A tyrosine, the only aromatic residue of the site, lies in a loop flanked by helices on the target, a bacterial DinB-like domain-containing protein. The binder is a 126-residue nanobody, numbered sequentially along its chain rather than by an antibody scheme. All structures and changes in binding described here are computed, not measured in the lab.

Target sequence: MVPYTLAIELTPTTLRRLIDCVHADRYAEALEPDRFTLTEMVAHLADWEDLFLDRMRLAHEAPGSTVVVYDEGERAVEKHYSTRDLQHELDVFENRRRDTMDFLNGLSEEEWSKSFLHPQRGPLTIRDQVTMLLGHDLYHLEQASQYLR

Starting design: QVQLVESGGGLVQAGGSLRLSCAASGRLSSVLAMGWFRQAQGKEREFVATIILSDGSTYYTNSVKGRFTISRDDATNTVYLQMNSLKPEDTAIYYCAAALAVGPDGSLLPNFVNYWGQGTQVTVSS

Modelled complex:
Amino acid sequence: MVPYTLAIELTPTTLRRLIDCVHADRYAEALEPDRFTLTEMVAHLADWEDLFLDRMRLAHEAPGSTVVVYDEGERAVEKHYSTRDLQHELDVFENRRRDTMDFLNGLSEEEWSKSFLHPQRGPLTIRDQVTMLLGHDLYHLEQASQYLR
Amino acid sequence: QVQLVESGGGLVQAGGSLRLSCAASGRLSSVLAMGWFRQAQGKEREFVATIILSDGSTYYTNSVKGRFTISRDDATNTVYLQMNSLKPEDTAIYYCAAALAVGPDGSLLPNFVNYWGQGTQVTVSS
């Protein structure tokens, strides 16, 4: 069992607990000019959850397939993060993380080593992607915690 | 997002030629590749050809190599499929596809195609 699956399963619960401590009138507040608001951060998590899962499914179905690299800022504009409802996006994120967990829980030990090709980083296994997802979760949890001031 | 509109289908005699066009509109910035699939009546949709948007590399299913050529006009975001030496077994609905992933052999994977055109009928009579 990959130890990080237990940790990433808990991210939506932790995020909801953090957000419950933030007044809704701050959801659209940018703490810095070039940073996501809390709404945009949650929309980002919800949106990218499907992208990460698609990469892992691709690695599983067709090992060695090449994936596209997204510009995070361009995607945020294209997907209209700033106009989203934070609570709805949080529900979407929770549901999509559940789909990710269902996928990962179905993998054999050997399947964790199947890889996709990232154009800039080279081959990445499903295990690598889950490790990167853990870091991604922690970065955004820290970002959300800045609103607790 | 991305819309794909095929044109150029029709009826042609065996040995003849057709050129299909696929006009792409919308944001192509995240699209890695475009290509063509075809579906004969009663059959599954089958990969035909890929063009990688970044470098113009092309890939083909074996049954069309040497007869079909995929190309792109970057200025108009239009992808073409030149079909020469057509055979009755080439009869199908041809679909333009745009994908954010490409398989290890250059093919597009139908479960990972992000945008489809409406299809254009190609009929090759004997």

In the starting model, CDR3 residues L100 and V102 form backbone-to-backbone hydrogen bonds with target V68 and T66, while F112 rests on a target helix. CDR1 touches target T66, Y70 and E78. Each round edits the template, the best design so far.

## Round 1: L32->A + L109->E + N111->T

In the template, L32 of CDR1 touches target T66; in CDR3, L109 touches target A62 and N111 hydrogen-bonds to target E61. The predicted outcome for target engagement is a large loss. The variant has no reliable pose. Removing two leucines and adding a charge near target E61 could both contribute, but the edits cannot be separated.

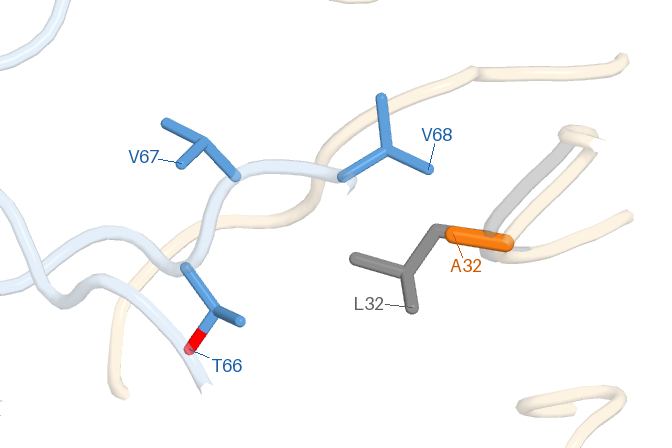
L32->A is overlaid on the earlier pose, with the old side chain gray, the new one orange and target T66, V67 and V68 blue. The close-ups each come from a single predicted structure, whose polar contacts are dashed; the text goes by what most predictions agree on, which may be fewer bonds.

## Round 2: P104->N

P104 in CDR3 lies against target G64 and S65. Under this edit, predicted affinity moves downward. Asparagine keeps the G64 contact and hydrogen-bonds to the backbone of target P63, which apparently does not compensate for replacing the proline.

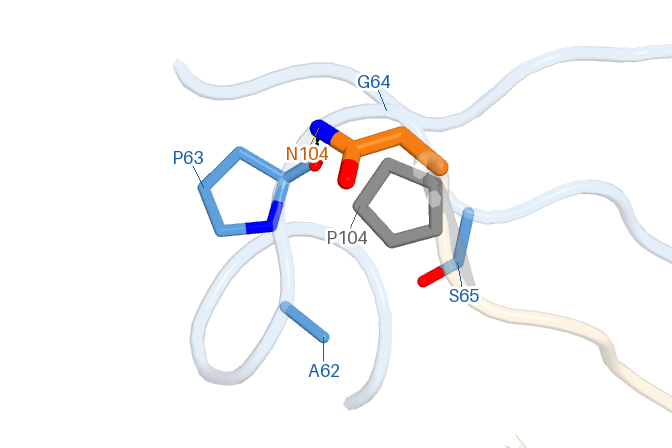
P104->N is shown beside target A62, P63, G64 and S65.

## Round 3: G103->Q

G103 in CDR3 only grazes target S65. Modeling suggests that the binder retains about the same affinity, and the template stands. Glutamine reaches target A62, binder L32 gains target V67 and V68, and binder P104 loses target S65, with no evident net benefit.

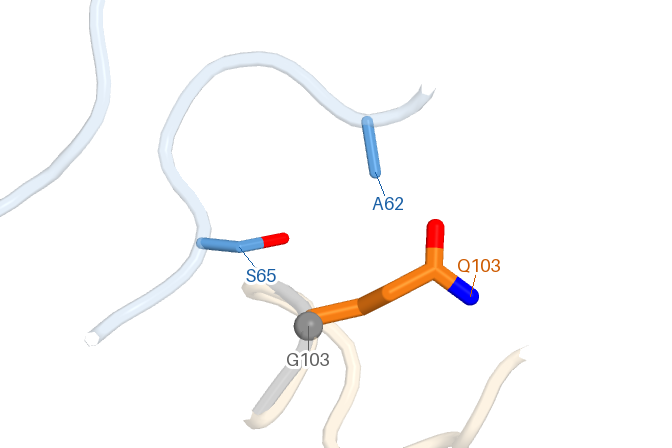
G103->Q is shown with target A62 and S65.

## Round 4: P104->D

Aspartate replaces the proline that meets target G64 and S65. This variant is predicted to be a much weaker binder. No dependable placement emerges. A short, negatively charged side chain may be costly to desolvate against this turn, where backbone carbonyls could also repel it.

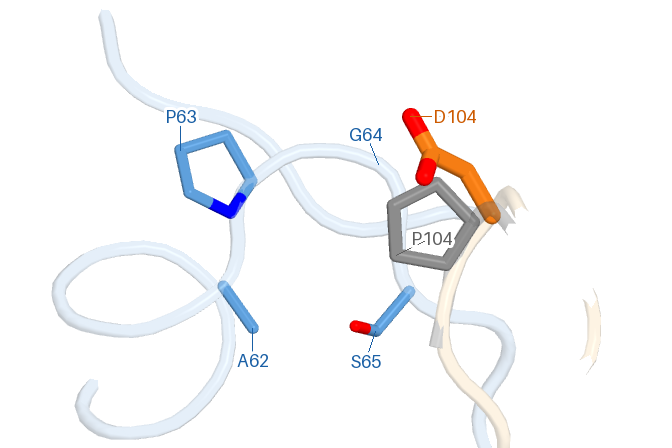
P104->D appears with target residues A62 through S65.

## Round 5: V102->Y

V102 in CDR3 pairs its backbone with target T66. The change seems to help predicted binding, and the variant becomes the template. Tyrosine keeps the hydrogen bond and adds packing against T66. Binder L32 gains target V67 and V68 while P104 loses target S65, but those shifts brought no benefit in round 3, so the tyrosine's own packing is the likelier cause.

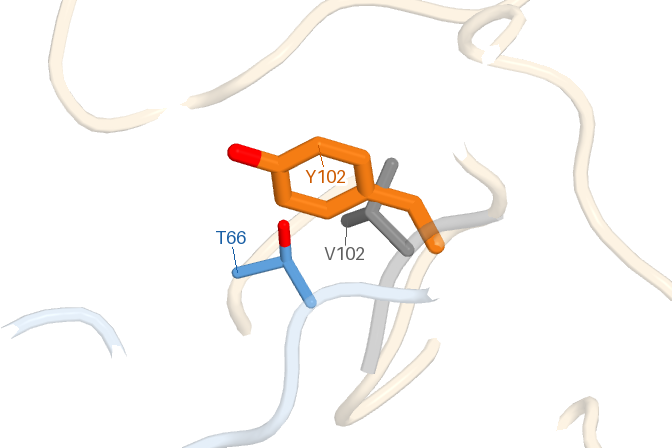
V102->Y is shown against target T66.

## Round 6: L100->I

L100 in CDR3 both packs against target V68 and bonds to its backbone. Against the template, the variant roughly ties on predicted affinity and is not kept. Isoleucine preserves both interactions, suggesting that the position of the side-chain branch matters little.

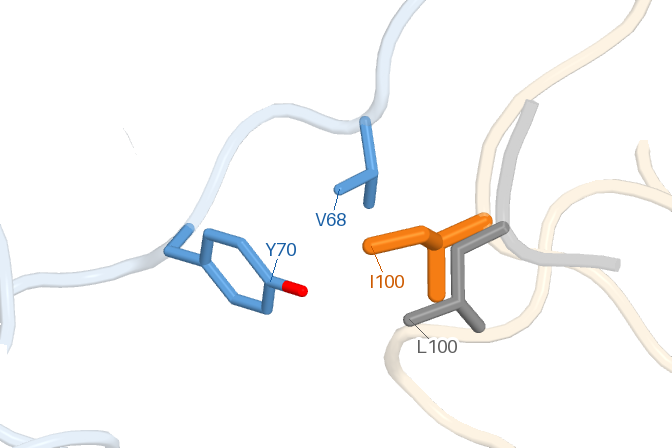
L100->I is shown near target V68 and Y70.

## Round 7: P104->R

Binder P104 now rests on target G64 alone. The predicted outcome for engagement is essentially no change, and proline stays. Arginine keeps that contact, so the ring appears dispensable on this template. Unlike asparagine or aspartate, arginine may offer an aliphatic stem while holding its polar end away.

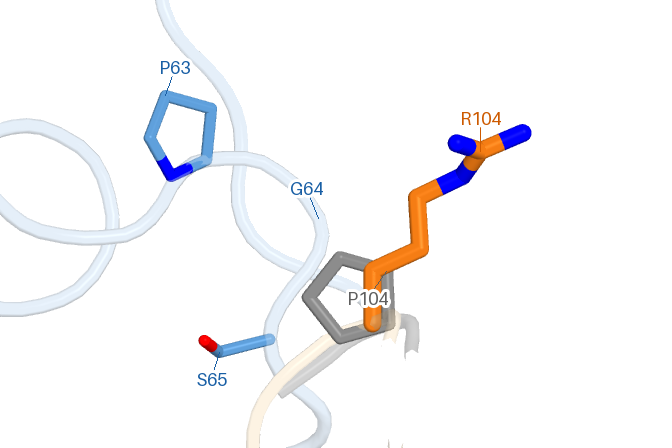
P104->R appears beside target P63, G64 and S65.

## Round 8: L100->P

Proline replaces the leucine that packs and pairs with target V68. Under this edit, computed affinity moves upward, and P100 joins Y102 in the template. Both V68 interactions persist, although binder R27 loses a salt bridge to target E78. The contacts do not explain the gain. Proline may stiffen CDR3 in a suitable shape while still accepting a hydrogen bond through its carbonyl.

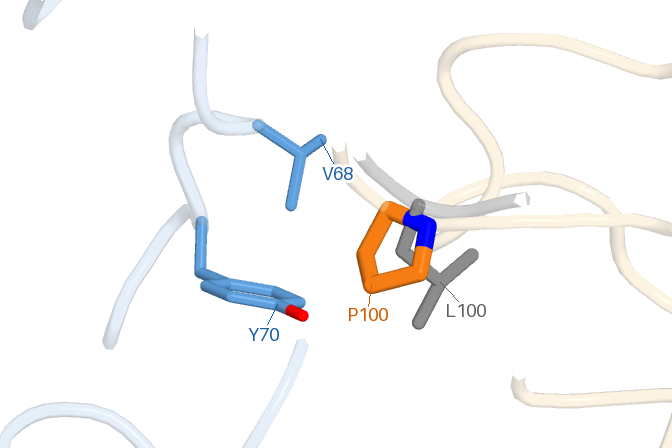
L100->P is shown with target V68 and Y70.

## Round 9: R27->H

R27 in CDR1 leans on target E78. Modeling suggests that affinity is largely retained, and the template is unchanged. Histidine makes the same contact, so a full positive charge seems unnecessary here.

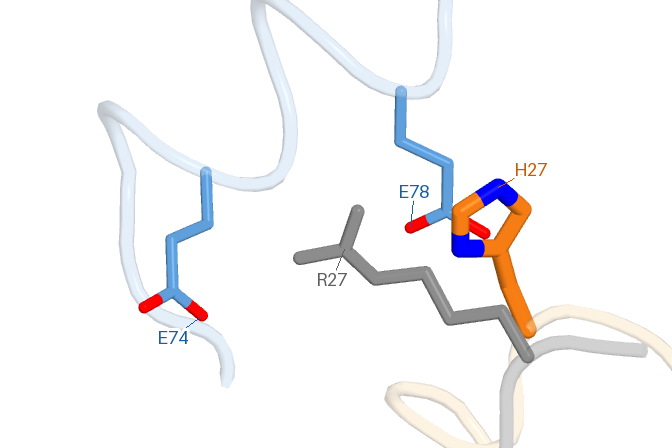
R27->H is shown near target E74 and E78.

## Round 10: R27->A + P100->T + P104->Y

Binder R27, P100 and P104 contact target E78, V68 and G64, respectively. The variant is predicted to be a far weaker binder. Threonine keeps both V68 interactions, but alanine scarcely reaches E78 and tyrosine only skims target P63 through S65. Thinner packing and the flexibility from losing two prolines are both plausible causes.

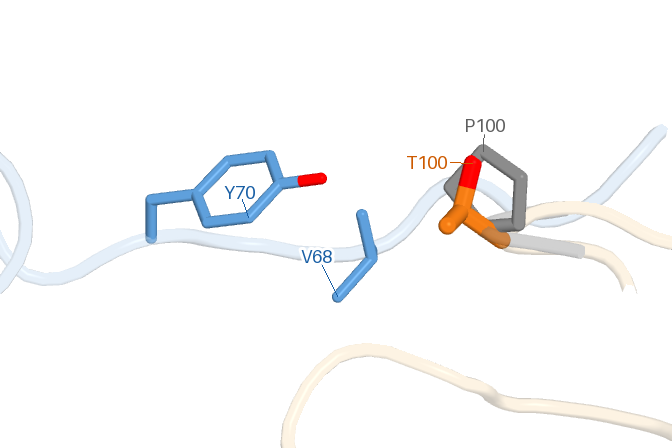
P100->T appears with target V68 and Y70.

## Round 11: R27->H + S30->N + L109->V

In CDR1, R27 touches target E78 and S30 touches target Y70; in CDR3, L109 covers target E61 and A62. Together the changes seem to do little to predicted binding, and none is kept. Histidine has no stable contact, asparagine stays on Y70, valine shifts to target L58, and binder N111 gains packing and a hydrogen bond with E61. These gains and losses may cancel.

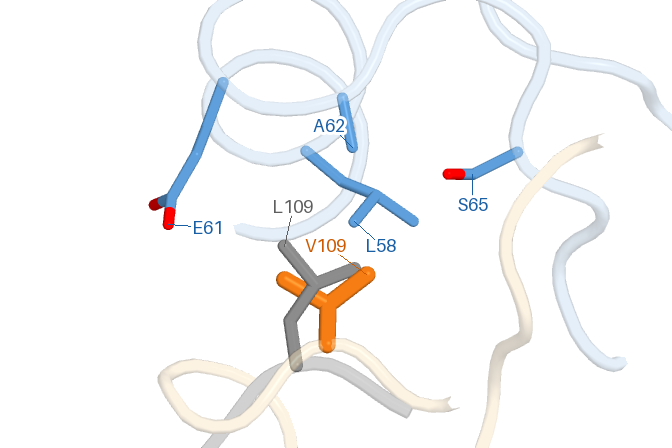
L109->V is shown among target L58, E61, A62 and S65.

## Round 12: F112->I

F112 in CDR3 spans R57, L58 and E61 on the target helix. Against the template, the variant loses heavily on predicted affinity. Isoleucine reaches only L58, and binder L109 loses target A62. The broad aromatic ring probably covers a surface that a smaller, branched hydrophobe cannot.

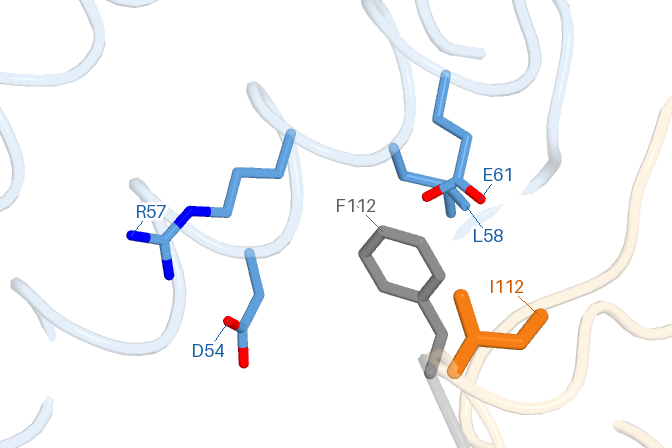
F112->I is shown with target D54, R57, L58 and E61.

## Round 13: S29->Y + P104->T + N111->Y

S29 in CDR1 hydrogen-bonds to target E78, while binder P104 meets target G64 and N111 brushes target E61. The predicted outcome for engagement is a loss. Y29 trades the hydrogen bond for packing, T104 stays on G64, and Y111 hydrogen-bonds to target R57. Binder L109 loses target A62 and F112 loses target E61, so disturbed packing around the helix may contribute, though no single edit can be blamed.

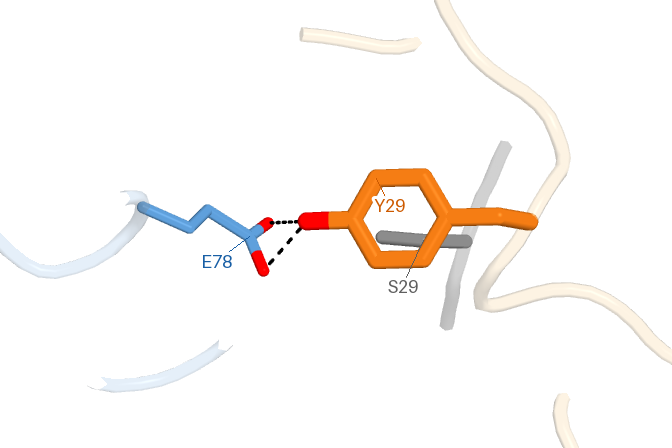
S29->Y appears beside target E78.

## Round 14: S30->N

Binder S30 sits against target Y70. Under this edit, predicted affinity hardly moves, and serine stays. Asparagine keeps that contact and adds a hydrogen bond to target E78, which may merely replace bonds to water.

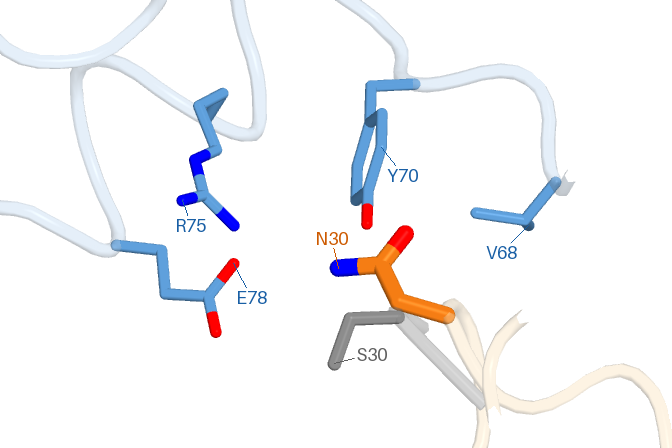
S30->N is shown with target V68, Y70, R75 and E78.

## Round 15: S30->L + G103->K + L109->V

Binder S30 touches target Y70, G103 grazes target S65, and L109 lies on target E61 and A62. Modeling suggests that the binder gains affinity, and all three edits enter the template. L30 bridges target V68 and Y70, K103 reaches A62, and V109 keeps only faint contacts. Wider hydrophobic coverage by L30 is a plausible contributor, but no variant isolates it.

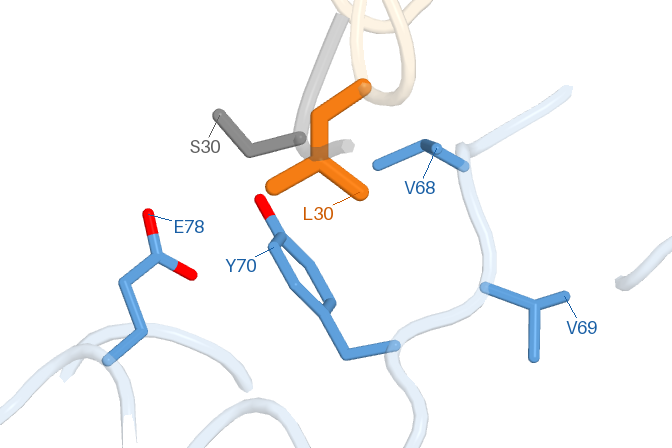
S30->L is shown with target V68, V69, Y70 and E78.

## Round 16: L32->D + P100->Q + P104->I

Binder L32 lies along target T66, V67 and V68, P100 pairs with V68, and P104 meets target G64. The variant is predicted to bind much more weakly. Its pose is too uncertain to assign contacts. A charge against the target's valines and a looser CDR3 could each be responsible.

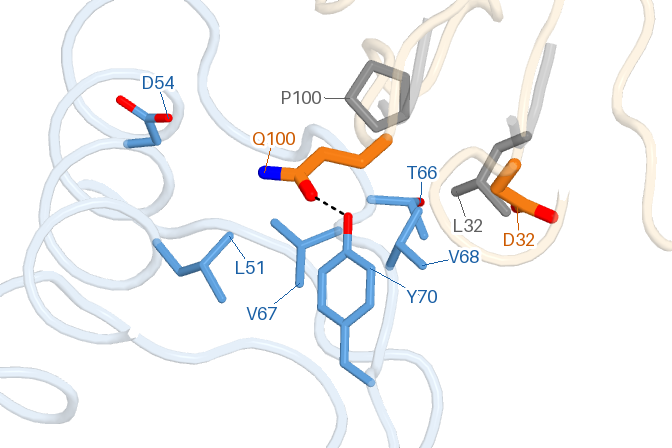
P100->Q + L32->D appears with target residues including T66, V67, V68 and Y70.

## Round 17: Y102->N

Binder Y102 packs against target T66 and bonds to its backbone. The change seems to hurt predicted binding severely. The model finds no convincing pose. Since both valine and tyrosine support the backbone pairing, it probably depends on nonpolar side-chain surface that asparagine lacks.

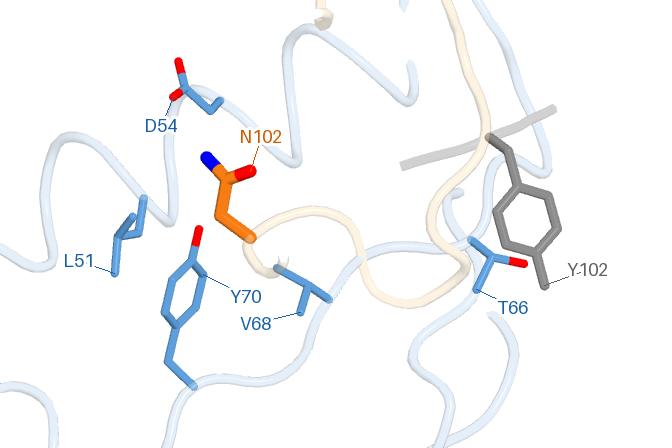
Y102->N is overlaid on the earlier pose, with target L51, D54, T66, V68 and Y70.

## The best design and what the target favors

The best design is that of round 15, which carries S30->L + L100->P + V102->Y + G103->K + L109->V. It has a confidently modeled interface and is predicted to bind far better than the start.

Final design: QVQLVESGGGLVQAGGSLRLSCAASGRLSLVLAMGWFRQAQGKEREFVATIILSDGSTYYTNSVKGRFTISRDDATNTVYLQMNSLKPEDTAIYYCAAAPAYKPDGSLVPNFVNYWGQGTQVTVSS

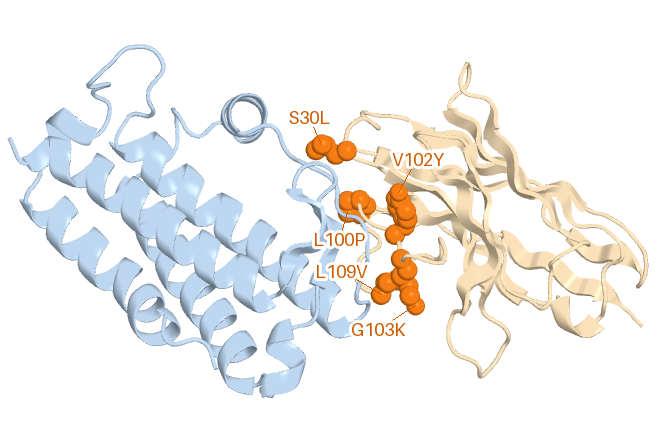
The final complex shows the target in pale blue, the binder in pale orange and the side chains that differ from the start as orange spheres.

The predictions favor a binder that pairs its CDR3 backbone with target T66 and V68 and surrounds that pairing with nonpolar surface. Among the residues tried, proline does best at binder position 100 and tyrosine at 102, while phenylalanine at 112 covers target R57, L58 and E61. Leucines at 30 and 32 suit the target stretch from T66 to Y70, although their support, like that for K103 and V109, comes only from combined edits.

Binder position 27 tolerates histidine, and 104 accepts proline or arginine. The predictions disfavor asparagine or especially aspartate at 104, a small polar residue at 102, and a smaller aliphatic one at 112. Extra hydrogen bonds around the edge of the site bring no predicted gain in the variants that form them.